Side-chain swaps in a nanobody modelled against a Bacillales inorganic diphosphatase

The target is an inorganic diphosphatase from Bacillales, an enzyme that hydrolyses pyrophosphate; the sequence used may be a single domain of it. The site spans the N-terminus, several strands and loops, and neighbouring helices, and mixes charged with hydrophobic residues. All structures and changes in binding described here are predictions, and none has been measured.

Target sequence: MGKVLVFGHKSPDTDAICSAIAFADLKKQLGEDVEAVRLGDLNGETEYVLNHFGVAVPRLVKTVANEVPAVYLVDHNERAQSADDIEDVEVLSVVDHHRIANFETKAPLFYRAEPVGCTATIINKLYKEAAPRF

Starting nanobody: QVQLVESGGGVVQPGRSLRLSCAASGFTLSSQSSGWYRQAPGKQRELVARIKSDDDDTNYADSVKGRFTISRDNSKNTMYLQMNSLKPEDTAVYYCAAVRRPDYFRASSYWGQGTQVTVSS

A model of the two together, with the target as the first chain:
Amino acid sequence: MGKVLVFGHKSPDTDAICSAIAFADLKKQLGEDVEAVRLGDLNGETEYVLNHFGVAVPRLVKTVANEVPAVYLVDHNERAQSADDIEDVEVLSVVDHHRIANFETKAPLFYRAEPVGCTATIINKLYKEAAPRF
Amino acid sequence: QVQLVESGGGVVQPGRSLRLSCAASGFTLSSQSSGWYRQAPGKQRELVARIKSDDDDTNYADSVKGRFTISRDNSKNTMYLQMNSLKPEDTAVYYCAAVRRPDYFRASSYWGQGTQVTVSS
């Protein structure tokens, strides 16, 4: 199976959860097998938002290398904020608005960093850029 | 159609060697990141070794450093794992995996079916 996981940081906020869901959806429309997962429990705001819009809660995971060889990161880049075993998988892309720190890869990747208020804004731009491919 | 097929597993005595092969079809292995993972009974799958599109860039689990060597033969579109000085704790199903990047934005991952390695006295 060619699945890839996408997720936001530990102790996720609404941006982390919704950005993972949106990025997974974008990738699915481009023909990829991508699942949004979460690294922690939802807060009340996020629960309300997902319930209000009828969106399924992403599956909770602590580790990822047992499932996939590669992942996408949204709304974080630092290893300490990511999956416990993040160093055992390839990070394919990062889409984030935080400062870049304590992050390195052994291969080039698609890294989209913008100094904006949330990652969801960046993902909306990625949707617009991908629209001619749909 | 992308496929990864492992071979070379078997039952061996401690201290012996095995060479695993992972034959790729449907894409060019040398242009992609690929690696070996293993899963022992009752444990989670773990990284063993990875090799990037640039052949010099390898990464090994601490438990196998100095004993295992990952390599690629681009003419055969095949990745290898040379396993020397095998120990009982190396007993596992070994999987090859690869990441395919058809363009700057898209990627997908692929797994082989697995090959059993058993190290027993």

Numbering runs sequentially along each chain, without an antibody scheme. Each variant is built on and compared with the current lead, initially the starting nanobody.

1. A107->H in CDR3 is predicted to weaken binding greatly. The alanine rests on target L92 while its backbone hydrogen-bonds to target E32. With histidine, no reliable binding pose emerges, suggesting too little room for a ring.

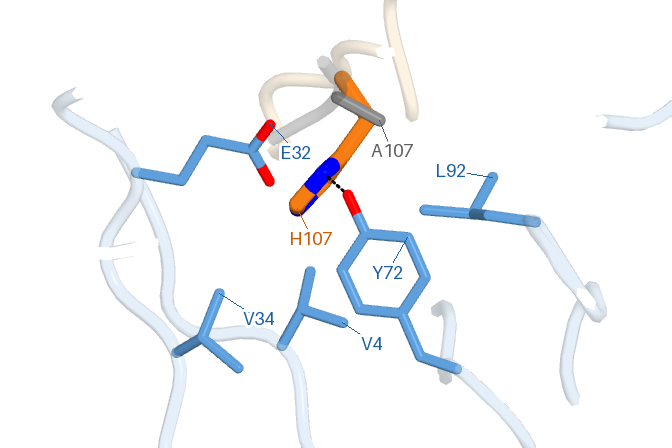
A107->H near target E32, Y72 and L92, with the old side chain gray, the new one orange and target residues blue. Dashes in these pictures mark polar contacts in a single prediction; the discussion ignores those that don't recur across predictions.

2. R101->I in CDR3 gives a large predicted loss. The arginine forms a salt bridge with target E90 and lies against target L92. Isoleucine cannot pair with the acid, which may be why the complex becomes uncertain.

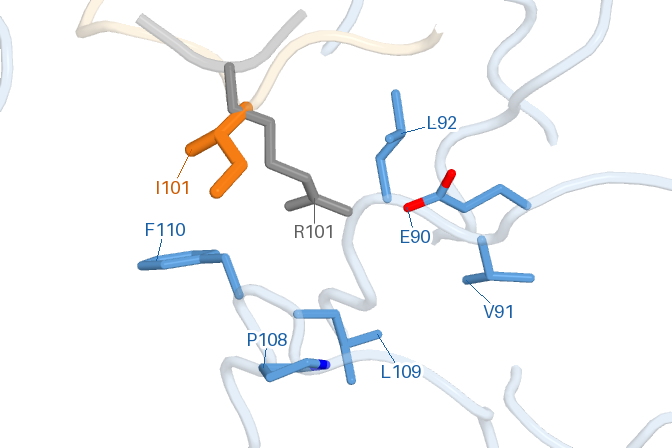
R101->I laid onto the earlier design's pose, near target E90, L92 and F110.

3. R106->G in CDR3 is strongly disfavored by the calculation. The arginine only grazes target K27, L30, E32 and Y72, yet the variant cannot be placed with confidence. Such light contacts do not explain the loss; glycine may make the loop too flexible.

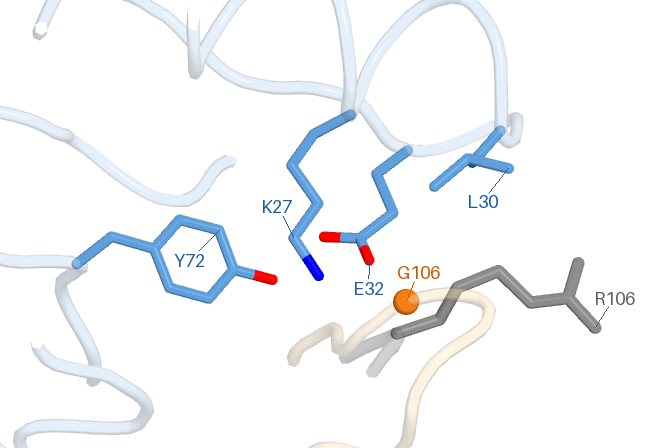
R106->G beside target K27, L30, E32 and Y72.

4. With S33->A in CDR1, predicted affinity rises sharply, and the variant becomes the current lead. A hydrogen bond to target E90 gives way to packing on that residue. Among other shifts, binder R50 exchanges a bond to the target V89 backbone for a salt bridge with target D88, and binder R45 bonds to the target E67 backbone. The smaller side chain may let the surrounding surface seat better.

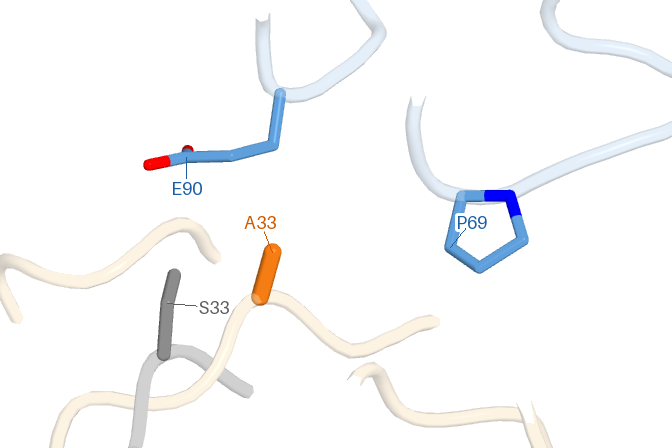
S33->A beside target P69 and E90.

5. S109->D in CDR3 makes a much poorer predicted binder. The serine hydrogen-bonds to the backbone of target G2 and K3 and touches target P69. Aspartate leaves no dependable pose, perhaps because its charge is costly to bury against backbone.

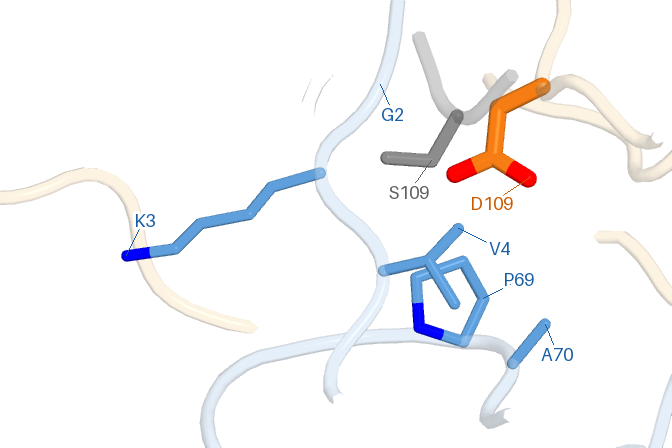
S109->D near target G2, K3 and P69.

6. Together, A97->F and Y110->M in CDR3 are predicted to weaken binding. Phenylalanine packs against target P69, which alanine scarcely reaches, but methionine gives up the tyrosine's contact with target M1. Binder K52 and S109 also lose hydrogen bonds to target V89 and G2, respectively. Neither swap can be blamed alone.

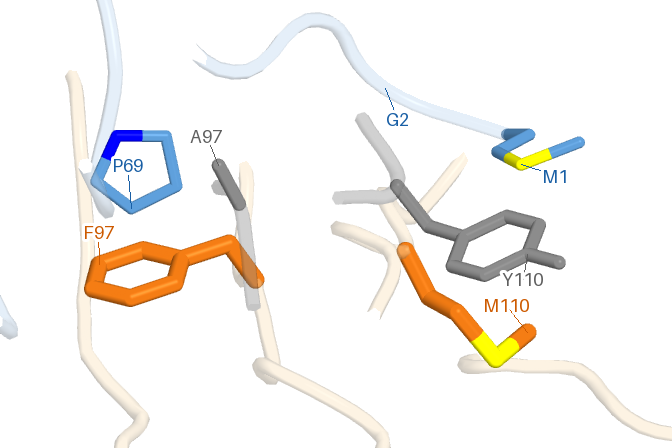
A97->F and Y110->M with target M1, G2 and P69.

7. Predicted affinity falls with R106->K and Y110->K in CDR3. Lysine at binder position 106 settles against target E32, while that at 110 loses target M1. This variant and the previous one both remove the tyrosine, hinting that it is useful, though neither isolates it.

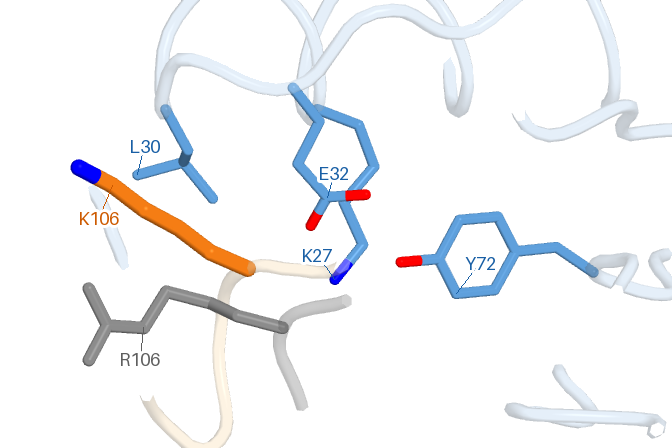
R106->K near target K27, L30, E32 and Y72.

8. P102->L in CDR3 is a predicted gain and is carried forward. Neither residue touches the target steadily, but binder F105 now reaches target F23 and L26. Releasing proline's backbone constraint plausibly lets the loop set this ring deeper against the helix.

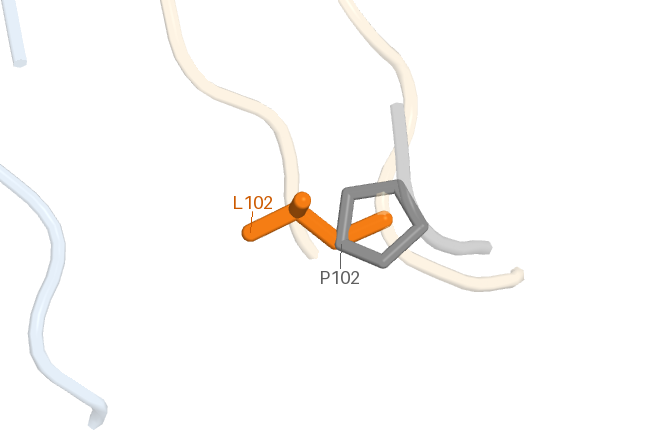
P102->L, with no target residue close enough to be drawn.

9. R106->T with S108->K, both in CDR3, is favored by the calculation, and both swaps join the current lead. Binder position 106 shifts from target E32 to L30, a reasonable partner for threonine's methyl group, while 108 stays on target M1. Binder F105 adds target L126, and binder Y37 and L47 engage target N66, although binder Y110 leaves M1. The credit cannot be divided between the swaps.

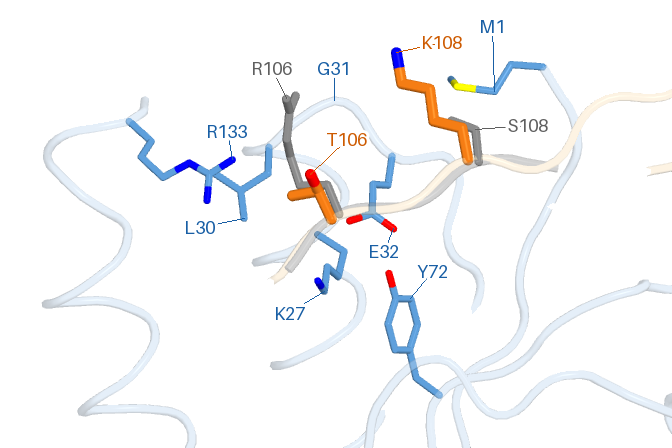
R106->T and S108->K with target M1, L30 and E32.

10. V99->F in CDR3 yields a poorer predicted binder. Valine sits on target P69 and A70; phenylalanine leaves P69 and extends to target E90 and L92. Binder R101 loses its salt bridge to E90, and binder W111 its contact with P69, so the ring appears to disturb useful neighbours.

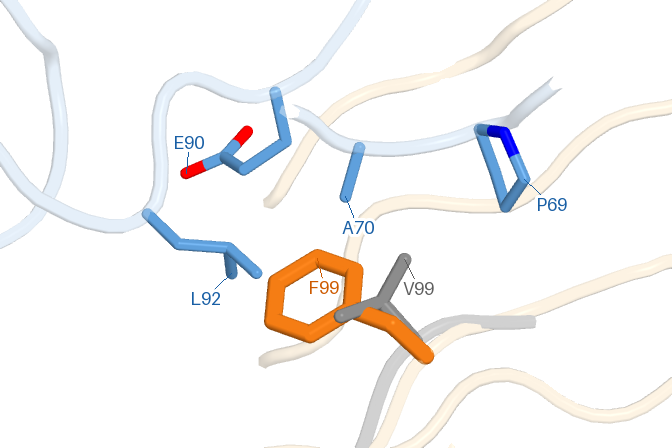
V99->F among target P69, A70, E90 and L92.

11. With F105->V in CDR3, predicted affinity falls steeply. Phenylalanine fills a largely hydrophobic patch formed by target F23, L26, K27, L30, F110 and L126. Valine retains only the F110 contact and the backbone hydrogen bond to K27, and is probably too short to cover the patch.

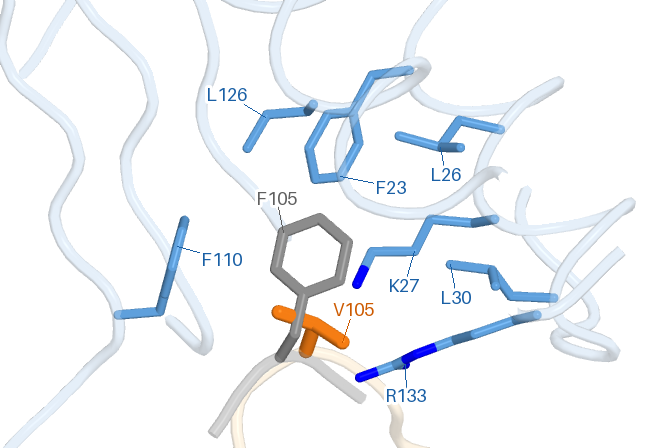
F105->V facing target F23, L26, L30, F110 and L126.

12. F105->W brings a predicted loss. Tryptophan keeps target L26, L30 and L126 and the bond to target K27, and adds target R133, but no longer packs against target F23, K27 or F110. With both smaller and larger residues disfavored, the patch seems to select for shape as well as hydrophobicity.

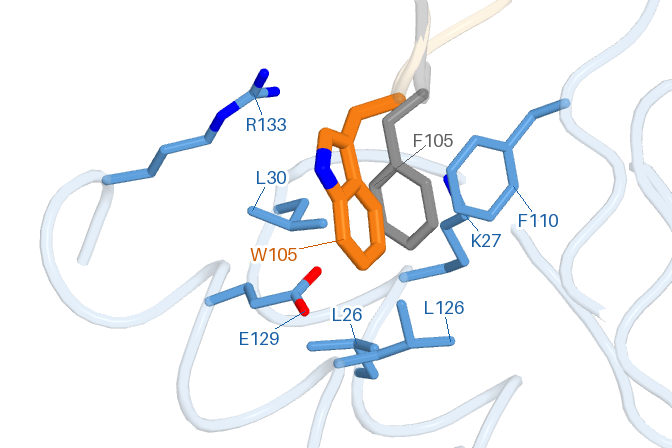
F105->W facing target L26, L30, L126 and R133.

13. S53->A in CDR2 leaves predicted binding about unchanged and is not kept. Either residue merely brushes target E90 and target A107, so the hydroxyl seems to contribute little.

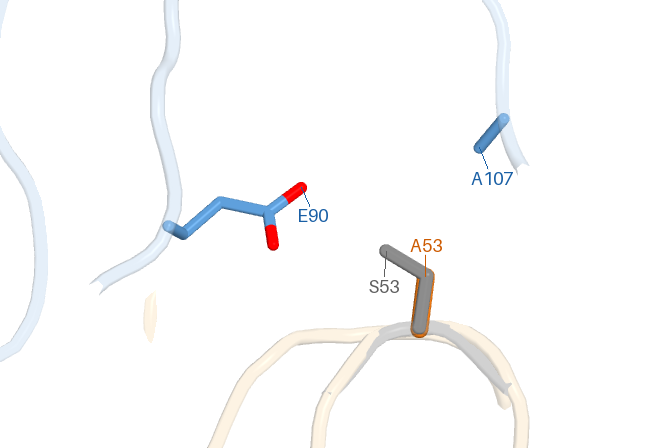
S53->A near target E90 and A107.

14. R50->Y in CDR2 with K108->V in CDR3 is predicted to weaken binding severely. Tyrosine hydrogen-bonds to the backbone of target P69 and E90, but forfeits arginine's salt bridge with target D88 and its bond to the target E87 backbone. Valine, like lysine, touches target M1. The contacts change more at binder position 50, but this pair cannot establish the cause.

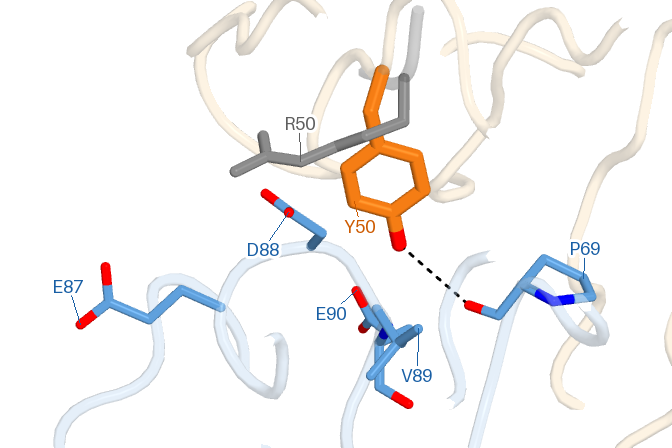
R50->Y with target P69, E87, D88 and E90.

15. T106->I in CDR3 is roughly neutral in the calculation, so threonine stays. Isoleucine holds target L30 and adds target E32, and binder Y104 gains a hydrogen bond to target R133. The extra contacts bring no evident benefit; either beta-branched residue seems adequate.

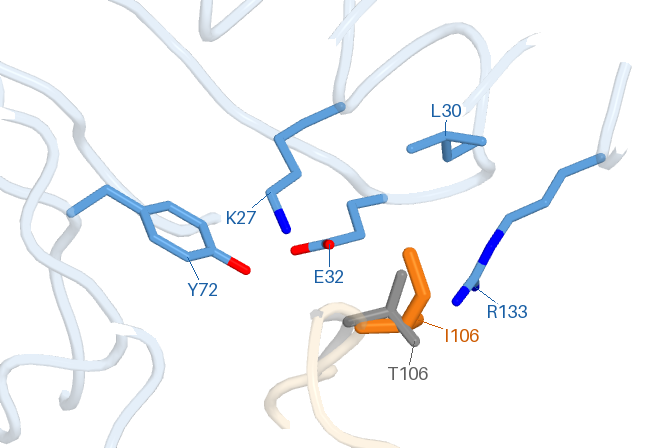
T106->I near target L30, E32 and R133.

16. S109->H in CDR3 is disfavored by the calculation. Histidine preserves the backbone pairing with target G2 and the bond to target K3, but lacks serine's additional bond to G2. Binder W111 comes off target P69 and binder R45 loses its bond to target E67, suggesting that the bulk displaces the adjacent framework.

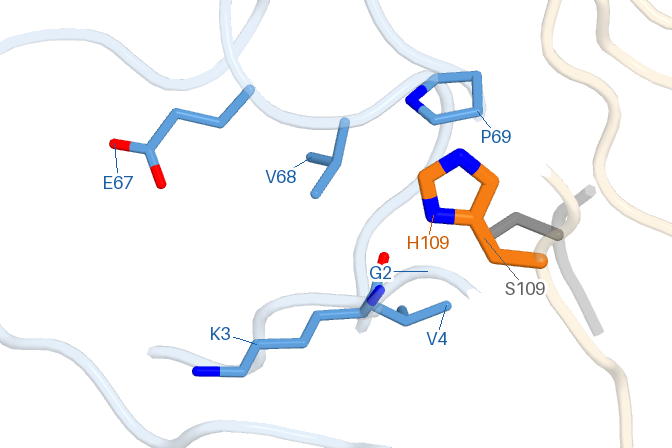
S109->H near target G2, K3, E67 and P69.

17. Combining R101->N and S109->V in CDR3 produces a large predicted loss. Asparagine hardly reaches target L92 and loses both the bond to its backbone and the salt bridge with target E90. Valine keeps the backbone pairing with target G2 but has no hydroxyl for the other bonds to target G2 and K3. Either swap could be responsible, or both.

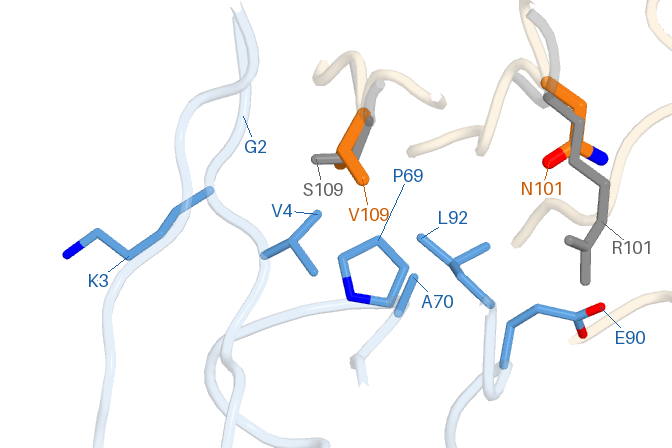
R101->N and S109->V with target G2, K3, E90 and L92.

18. R50->Y alone makes a far poorer predicted binder, so it suffices for a loss like that of variant 14. Tyrosine again bonds to the target backbone and lies against target P69, D88 and V89. These contacts apparently cannot replace the salt bridge to D88. Binder Y37 and L47 also lose contacts with target N66, and binder D54 its salt bridge with target K106.

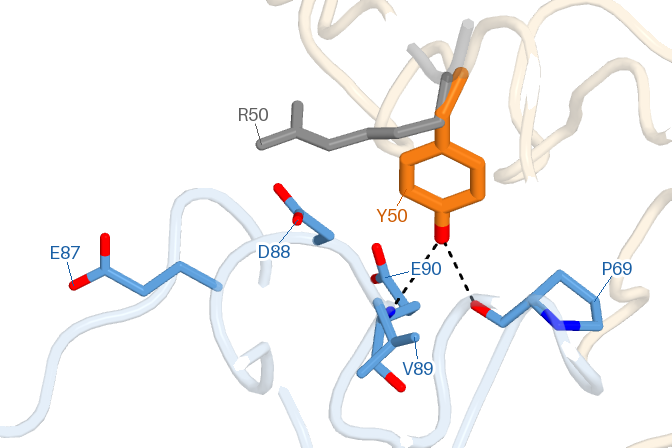
R50->Y beside target P69, E87, D88 and V89.

The best design overall is variant 9, carrying S33->A, P102->L, R106->T and S108->K. It is a far better predicted binder than the start, and its interface is modelled with confidence.

Final nanobody: QVQLVESGGGVVQPGRSLRLSCAASGFTLSSQASGWYRQAPGKQRELVARIKSDDDDTNYADSVKGRFTISRDNSKNTMYLQMNSLKPEDTAVYYCAAVRRLDYFTAKSYWGQGTQVTVSS

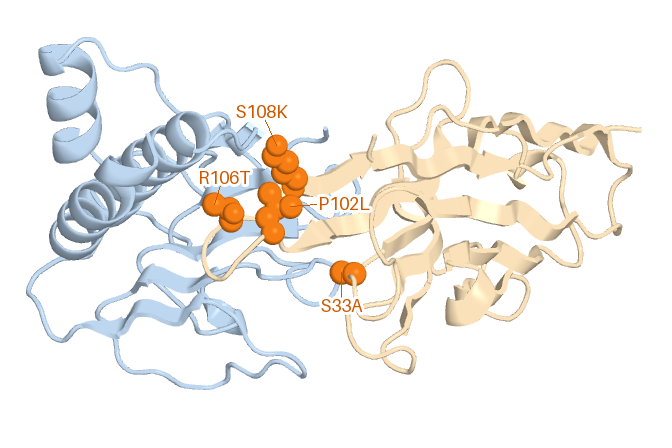
The whole final complex, with the target pale blue, the binder pale orange and side chains that differ from the start as orange spheres.

Against this target, the predictions favor a hydrophobic anchor supported by charge pairs. Phenylalanine at binder position 105 fits the patch around target F23, L26, L30, F110 and L126, while arginines at binder positions 50 and 101 pair with target D88 and E90. Small residues are favored where the chains meet closely: alanine at binder positions 33 and 107, and serine at 109 against the target's N-terminal backbone. Within CDR3, leucine is preferred to proline at 102, and threonine or isoleucine serves at 106. The predictions argue against removing either arginine's charge, resizing the anchor, adding rings at binder positions 99, 107 or 109, and placing aspartate at 109 or glycine at 106.